# A minibinder against a Cohnella polyketide cyclase

The target was a polyketide cyclase from Cohnella, and the sequence used may represent one domain of the protein.

Target sequence: MKFINSTIAEVSTEALWQAWADVPSWPQWDREIVEAKLEGPFAVGVSGGMKSAKGGVWSKFRIVGIDKAKGYSCIVPLPGGRLTFNRSFEKLNTGALRITHELDFTGLLGWLYAFIIGRPTNKIYPEMLQTFVELVQERDRKDGLPS

Starting minibinder, 94 residues: SPPKIDLPPEERREFRRFFRESMRRQSIEDLEKVLRFLERLQADPKGVVEEFYAQGALAAPYLEEQVNTMALLVEDLVEVARRVLAEKKAEAGL

In silico complex, binder last:
Amino acid sequence: MKFINSTIAEVSTEALWQAWADVPSWPQWDREIVEAKLEGPFAVGVSGGMKSAKGGVWSKFRIVGIDKAKGYSCIVPLPGGRLTFNRSFEKLNTGALRITHELDFTGLLGWLYAFIIGRPTNKIYPEMLQTFVELVQERDRKDGLPS
Amino acid sequence: SPPKIDLPPEERREFRRFFRESMRRQSIEDLEKVLRFLERLQADPKGVVEEFYAQGALAAPYLEEQVNTMALLVEDLVEVARRVLAEKKAEAGL
């Protein structure tokens, strides 16, 4: 079961990738986490963690796909299931980007995790995605001017 | 007091329909595995969550919320699973 959230933003792909790859900054736009880290460079096969705002224990994730022209994918293993989070962009003819954040719940219990995790998260995802875009826009402005 | 999130009756009916549709798509063998898990969750919700922790498979960002949500819904899940399993067995001549 998939939960798909998209927005259109006038941002550079460079600033978008900087924001995505800056894993420790994820709590600035994802209010369901208070800390995030990566156990190496932003690369396929590298594992990381996300600490919940609501319970204080770490989720493990692993980067399983990177395509600089399209986006990246991570997996979170779950008992009897899996959460895959996919983050992507598409260049529009206007020069803007369509940015998409997707949650995908699979496996025997995937439908249950979609209900208990996916649906509540999806209710706030449009707001989180808008906050993310604002932070990418800030990176773009800083990159366009000497600091 | 019991750790519950009250659902509006219309929302509860929608969730039961969603659960039924999801379970109908599963094989008898897979639905039997799901039912055993749900019965374990109904009987010992804290034990199930502790098992997930011990295995390192469920990161705790939603642990308490997951337990509360599962506890609220587990009676509905078990009832629907038992009914769907009986229906699927009858259809298969079992």

The site centred on a hydrophobic target helix carrying W111, L112, Y113, F115, I116 and I117. Target loops added L108, L109 and P79, while E32, K54 and R119 supplied charges.

All structures and binding effects were predicted from computer models of the interface, and none was measured. Each trial made one mutation in the best design so far.

## Binder helices 1 and 2 at the hydrophobic patch

Under F15R, the first trial, predicted binding was better than that of the starting design. This helix 1 position lay against target F115 with either side chain, and binder M70 gained a contact with target Y113. Arginine may have suited the spot because its carbon chain can rest on a ring while its charged tip stays in water. F15R was carried forward.

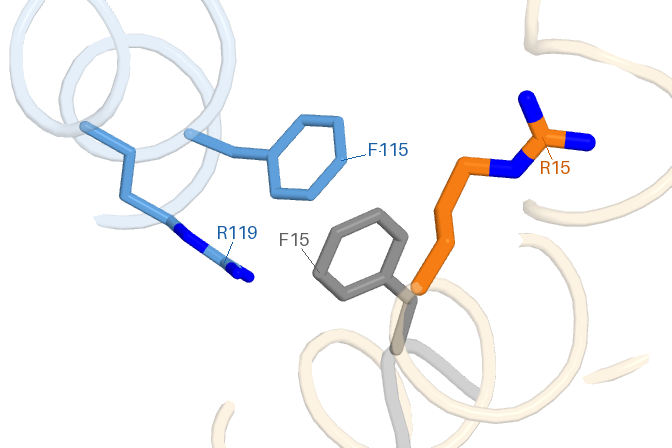
F15R beside target F115 and R119, with the old side chain in gray, the new one in orange and target residues in blue. These views use one predicted model apiece and draw its polar contacts as dashes; some don't hold up in repeat predictions, and the text doesn't count them.

When introduced in trial 2, S22I greatly impaired predicted binding. Serine and isoleucine both touched target W111 from helix 1, but the binder shifted, separating its Y62 from target V57 and its Q66 from target I116. The branched side chain probably needed more room than the tryptophan allowed. S22 was kept.

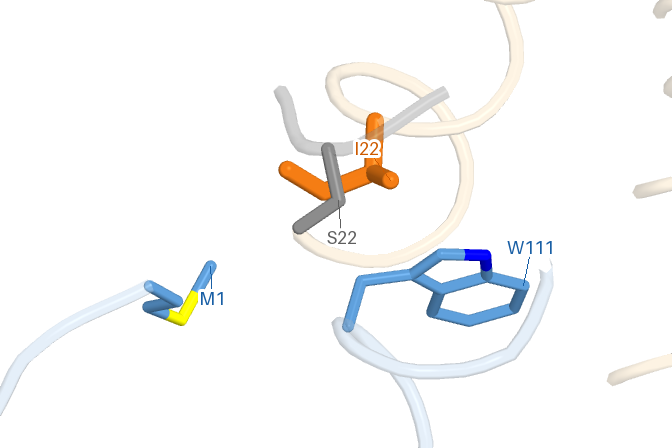
S22I with target M1 and W111.

The binder with V34K, in trial 3, was expected to bind far less avidly than the best design so far. Valine on helix 2 had rested on target L108, and lysine reached both L108 and W111. The binder shifted: its F19 gained target L112 and its F37 gained target G80 and L108, but its D30, P61 and Q66 lost target L108, V57 and I116, respectively. Placing a charge among hydrophobic residues was the likely cost, and V34 stayed.

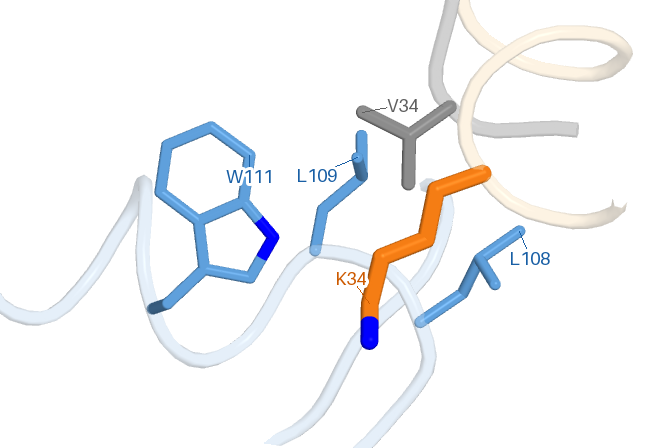
V34K with target L108, L109 and W111.

## Binder helices 5 and 3

Under L73Y, in trial 4, modelled binding was worse. Both side chains met target F115 from helix 5, but binder M70 lost its contact with target Y113. The larger ring may have disturbed nearby packing without finding a new partner. L73 was retained.

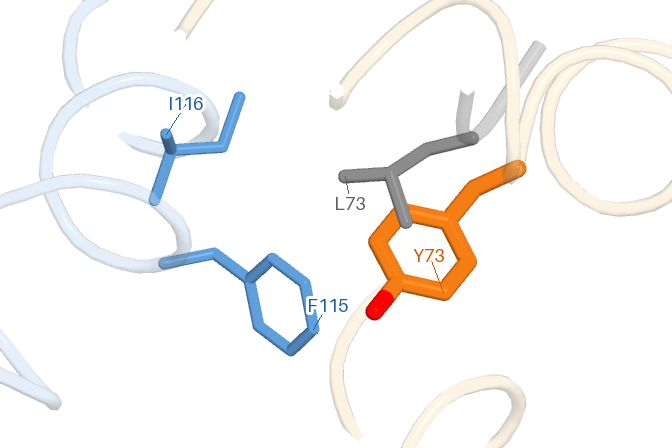
L73Y with target F115 and I116.

Introduced in trial 5, Q55M severely impaired predicted binding. Glutamine on helix 3 had made no consistent target contact. Methionine only grazed target I117, and the binder docked differently. An added hydrophobic side chain may have encouraged a poorer arrangement, although so faint a contact explained little. The mutation was dropped.

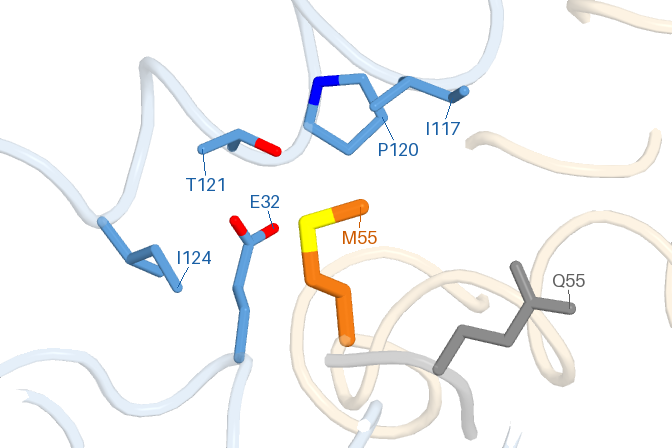
Q55M with target E32, I117, P120, T121 and I124, the old binder superimposed on the new pose.

## Polar side chains on binder helices 1, 4 and 2

The binder with R25E, in trial 6, was expected to bind more avidly than the best design so far. Neither residue at this helix 1 position held a lasting contact with the target, so contacts did not explain the gain. Reversing the charge might have eased repulsion within the arginine-rich helix. R25E joined F15R in the design.

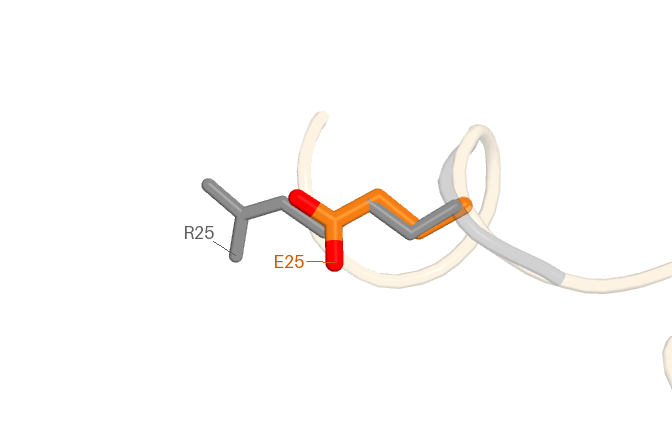
R25E, with no target residue near enough to draw.

Under E14R, in trial 7, predicted binding was far worse. Glutamate on helix 1 had formed a salt bridge with target R119, and the arginine variant could not be placed reliably on the target. Repulsion between the two positive side chains was a plausible cause. E14 stayed.

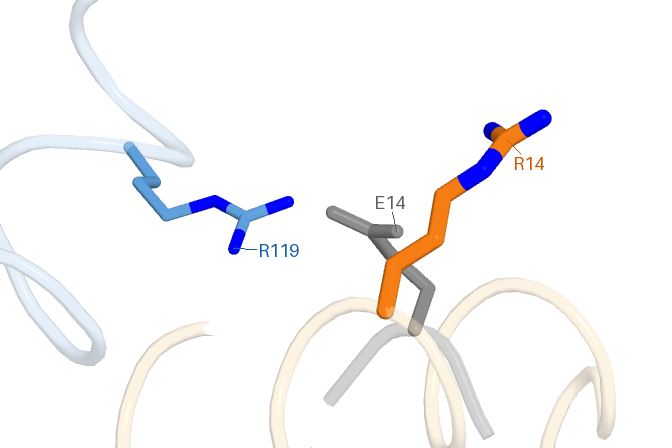
E14R beside target R119, with the variant superimposed on the earlier design's pose.

When introduced in trial 8, Q66K improved computed binding. Glutamine on helix 4 had at this stage touched target I117, whereas lysine lay against both I116 and I117. No salt bridge appeared, which suggested that lysine's longer run of methylene groups helped by covering the isoleucines. Q66K was carried forward.

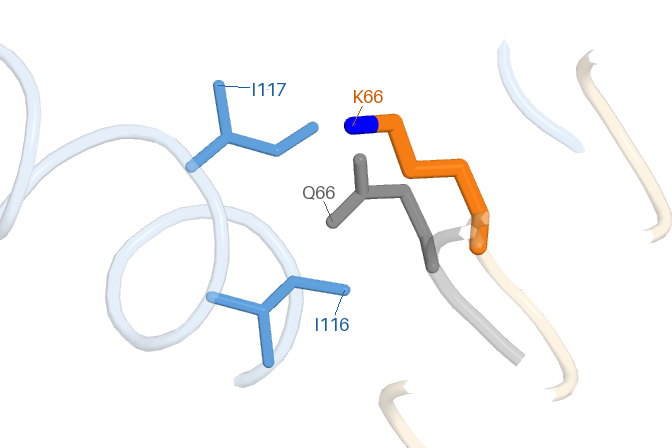
Q66K with target I116 and I117.

The binder with D30L, in trial 9, was expected to bind much less avidly than the best design so far. Aspartate on helix 2 had sat against target L108, but leucine left the binder without a dependable docking position. That contact did not explain the loss, since two leucines would ordinarily pair well. Aspartate may instead have supported the binder's local structure, and it was kept.

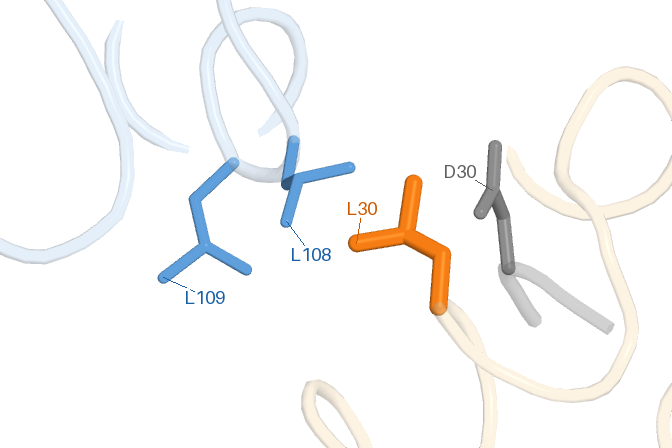
D30L with target L108 and L109.

Under E14M, in trial 10, modelled binding was worse. The salt bridge to target R119 disappeared, and methionine found no stable partner. A hydrophobic side chain probably offered the nearby arginine little, though without the repulsion of a like charge. E14 again stayed.

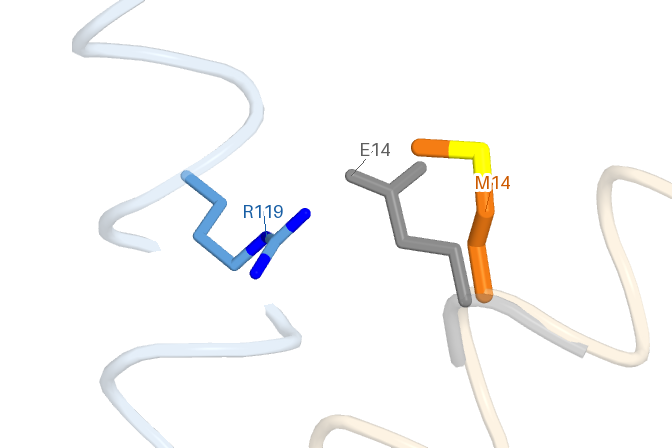
E14M beside target R119.

Introduced in trial 11, R15I sharply impaired predicted binding. Isoleucine still touched target F115, binder Y53 gained target V57, and binder L58 formed a backbone hydrogen bond with target S59. However, the salt bridge between binder E14 and target R119 was lost. Together with the original phenylalanine, this suggested that position 15 preferred a flexible, polar-tipped side chain to a hydrophobic one. R15 was retained.

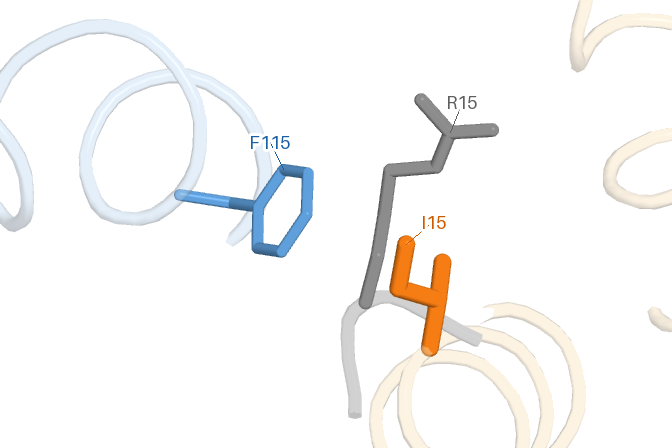
R15I beside target F115.

## The loop between binder helices 3 and 4

The binder with A57S, in trial 12, was expected to bind far more avidly than the best design so far. Alanine had only brushed target P77, whereas serine settled against target P79 and the binder shifted. Binder F18 gained target W111, binder F52 gained target Y113, and binder Q26 formed a hydrogen bond to the backbone of target L108. In exchange, binder K66 lost target I117, and binder M70 lost target L112 and I116.

Serine itself showed no hydrogen bond to the target. It may have altered the loop's preferred shape, seating the binder for better aromatic packing elsewhere. A57S was carried forward.

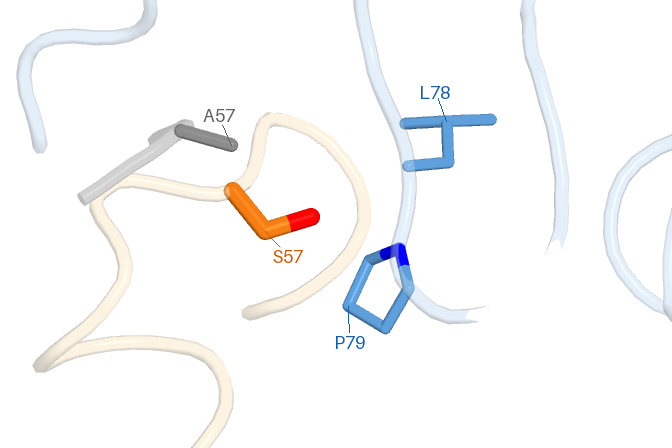
A57S with target L78 and P79, the old binder superimposed on the new pose.

## Binder helices 1 and 4

Under R15Q, in trial 13, predicted binding was essentially unaffected. Glutamine kept the contact with target F115, although binder F18 lost target W111 and binder M70 lost target F115. A flexible polar side chain therefore seemed sufficient here, even without a positive charge. With no clear gain, R15 stayed.

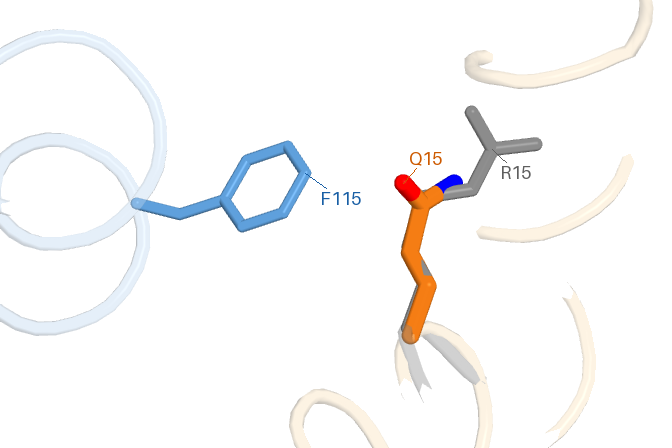
R15Q beside target F115.

When introduced in trial 14, E14Q had no appreciable effect on computed binding. Glutamine made no persistent target contact, so the salt bridge to target R119 was lost, as were the same F18 and M70 contacts as in trial 13. The bridge was apparently dispensable in this design. Glutamine's polarity may have suited the position better than methionine had, but A57S had shifted the binder between those trials, which weakened the comparison. E14 was kept.

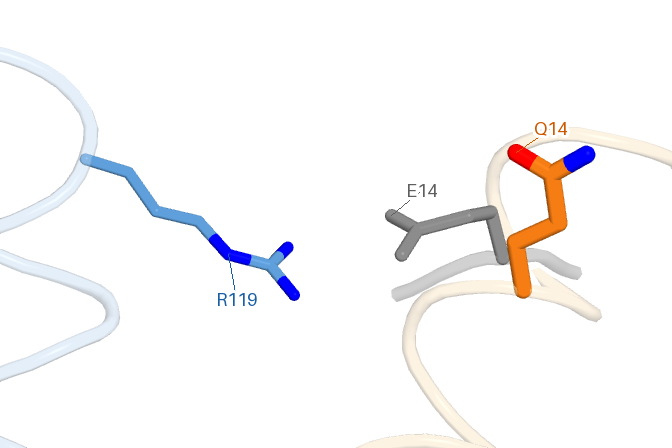
E14Q beside target R119.

The binder with T69K, in trial 15, was expected to bind about as avidly as the best design so far. Threonine on helix 4 had touched target I116 in the starting design, but by now neither it nor lysine engaged the target consistently. That probably explained the tolerance, and T69 stayed.

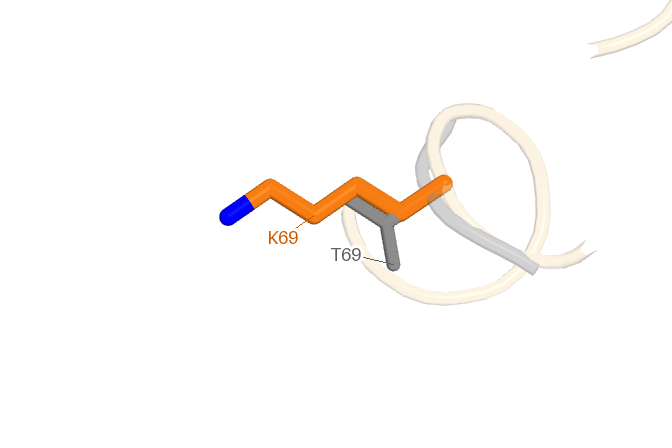
T69K, with no target residue near enough to draw.

## The whole interface

The best design overall was F15R+R25E+A57S+Q66K. It was predicted to bind far better than the starting design, and its interface was modelled with confidence.

Final sequence: SPPKIDLPPEERRERRRFFRESMREQSIEDLEKVLRFLERLQADPKGVVEEFYAQGSLAAPYLEEKVNTMALLVEDLVEVARRVLAEKKAEAGL

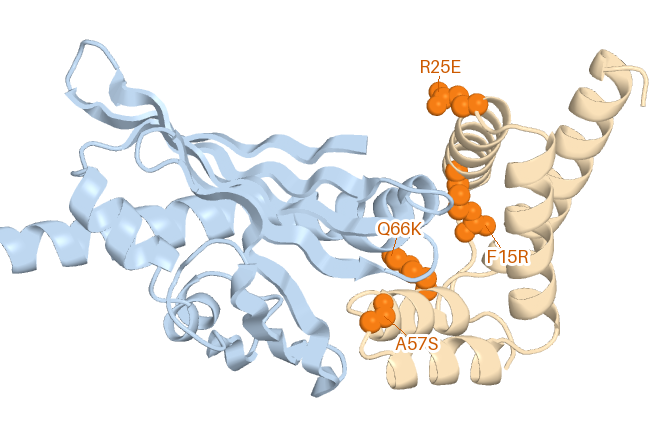
The final complex, with the target in pale blue, the binder in pale orange and the side chains of F15R+R25E+A57S+Q66K as orange spheres.

The predictions favored broad nonpolar coverage of the target's hydrophobic helix and loops. Binder F18, F19, M23, M70 and L77 together covered target W111, L112 and F115, while binder V34 and F37 covered target L108 and L109. Binder F52 spanned target P79 and Y113, and binder Y62, L63 and K66 gathered around target I116. Polar links joined binder E14, Q26, Y62 and E65 to target R119, the L108 backbone, E32 and K54, respectively. Most of these binder positions were never varied, so their individual importance remained untested.

Among the binder positions tried, the predictions favored serine at 57 most strongly, along with lysine at 66, glutamate at 25 and a flexible polar residue at 15. Position 14 accepted glutamate or glutamine, and position 69 threonine or lysine. They disfavored extra bulk at 22 and 73, positive charge at 14 and 34, and hydrophobic replacements at 14, 15, 30 and 55. Even against so hydrophobic a site, the predictions favored keeping polar side chains around the binder's nonpolar patch.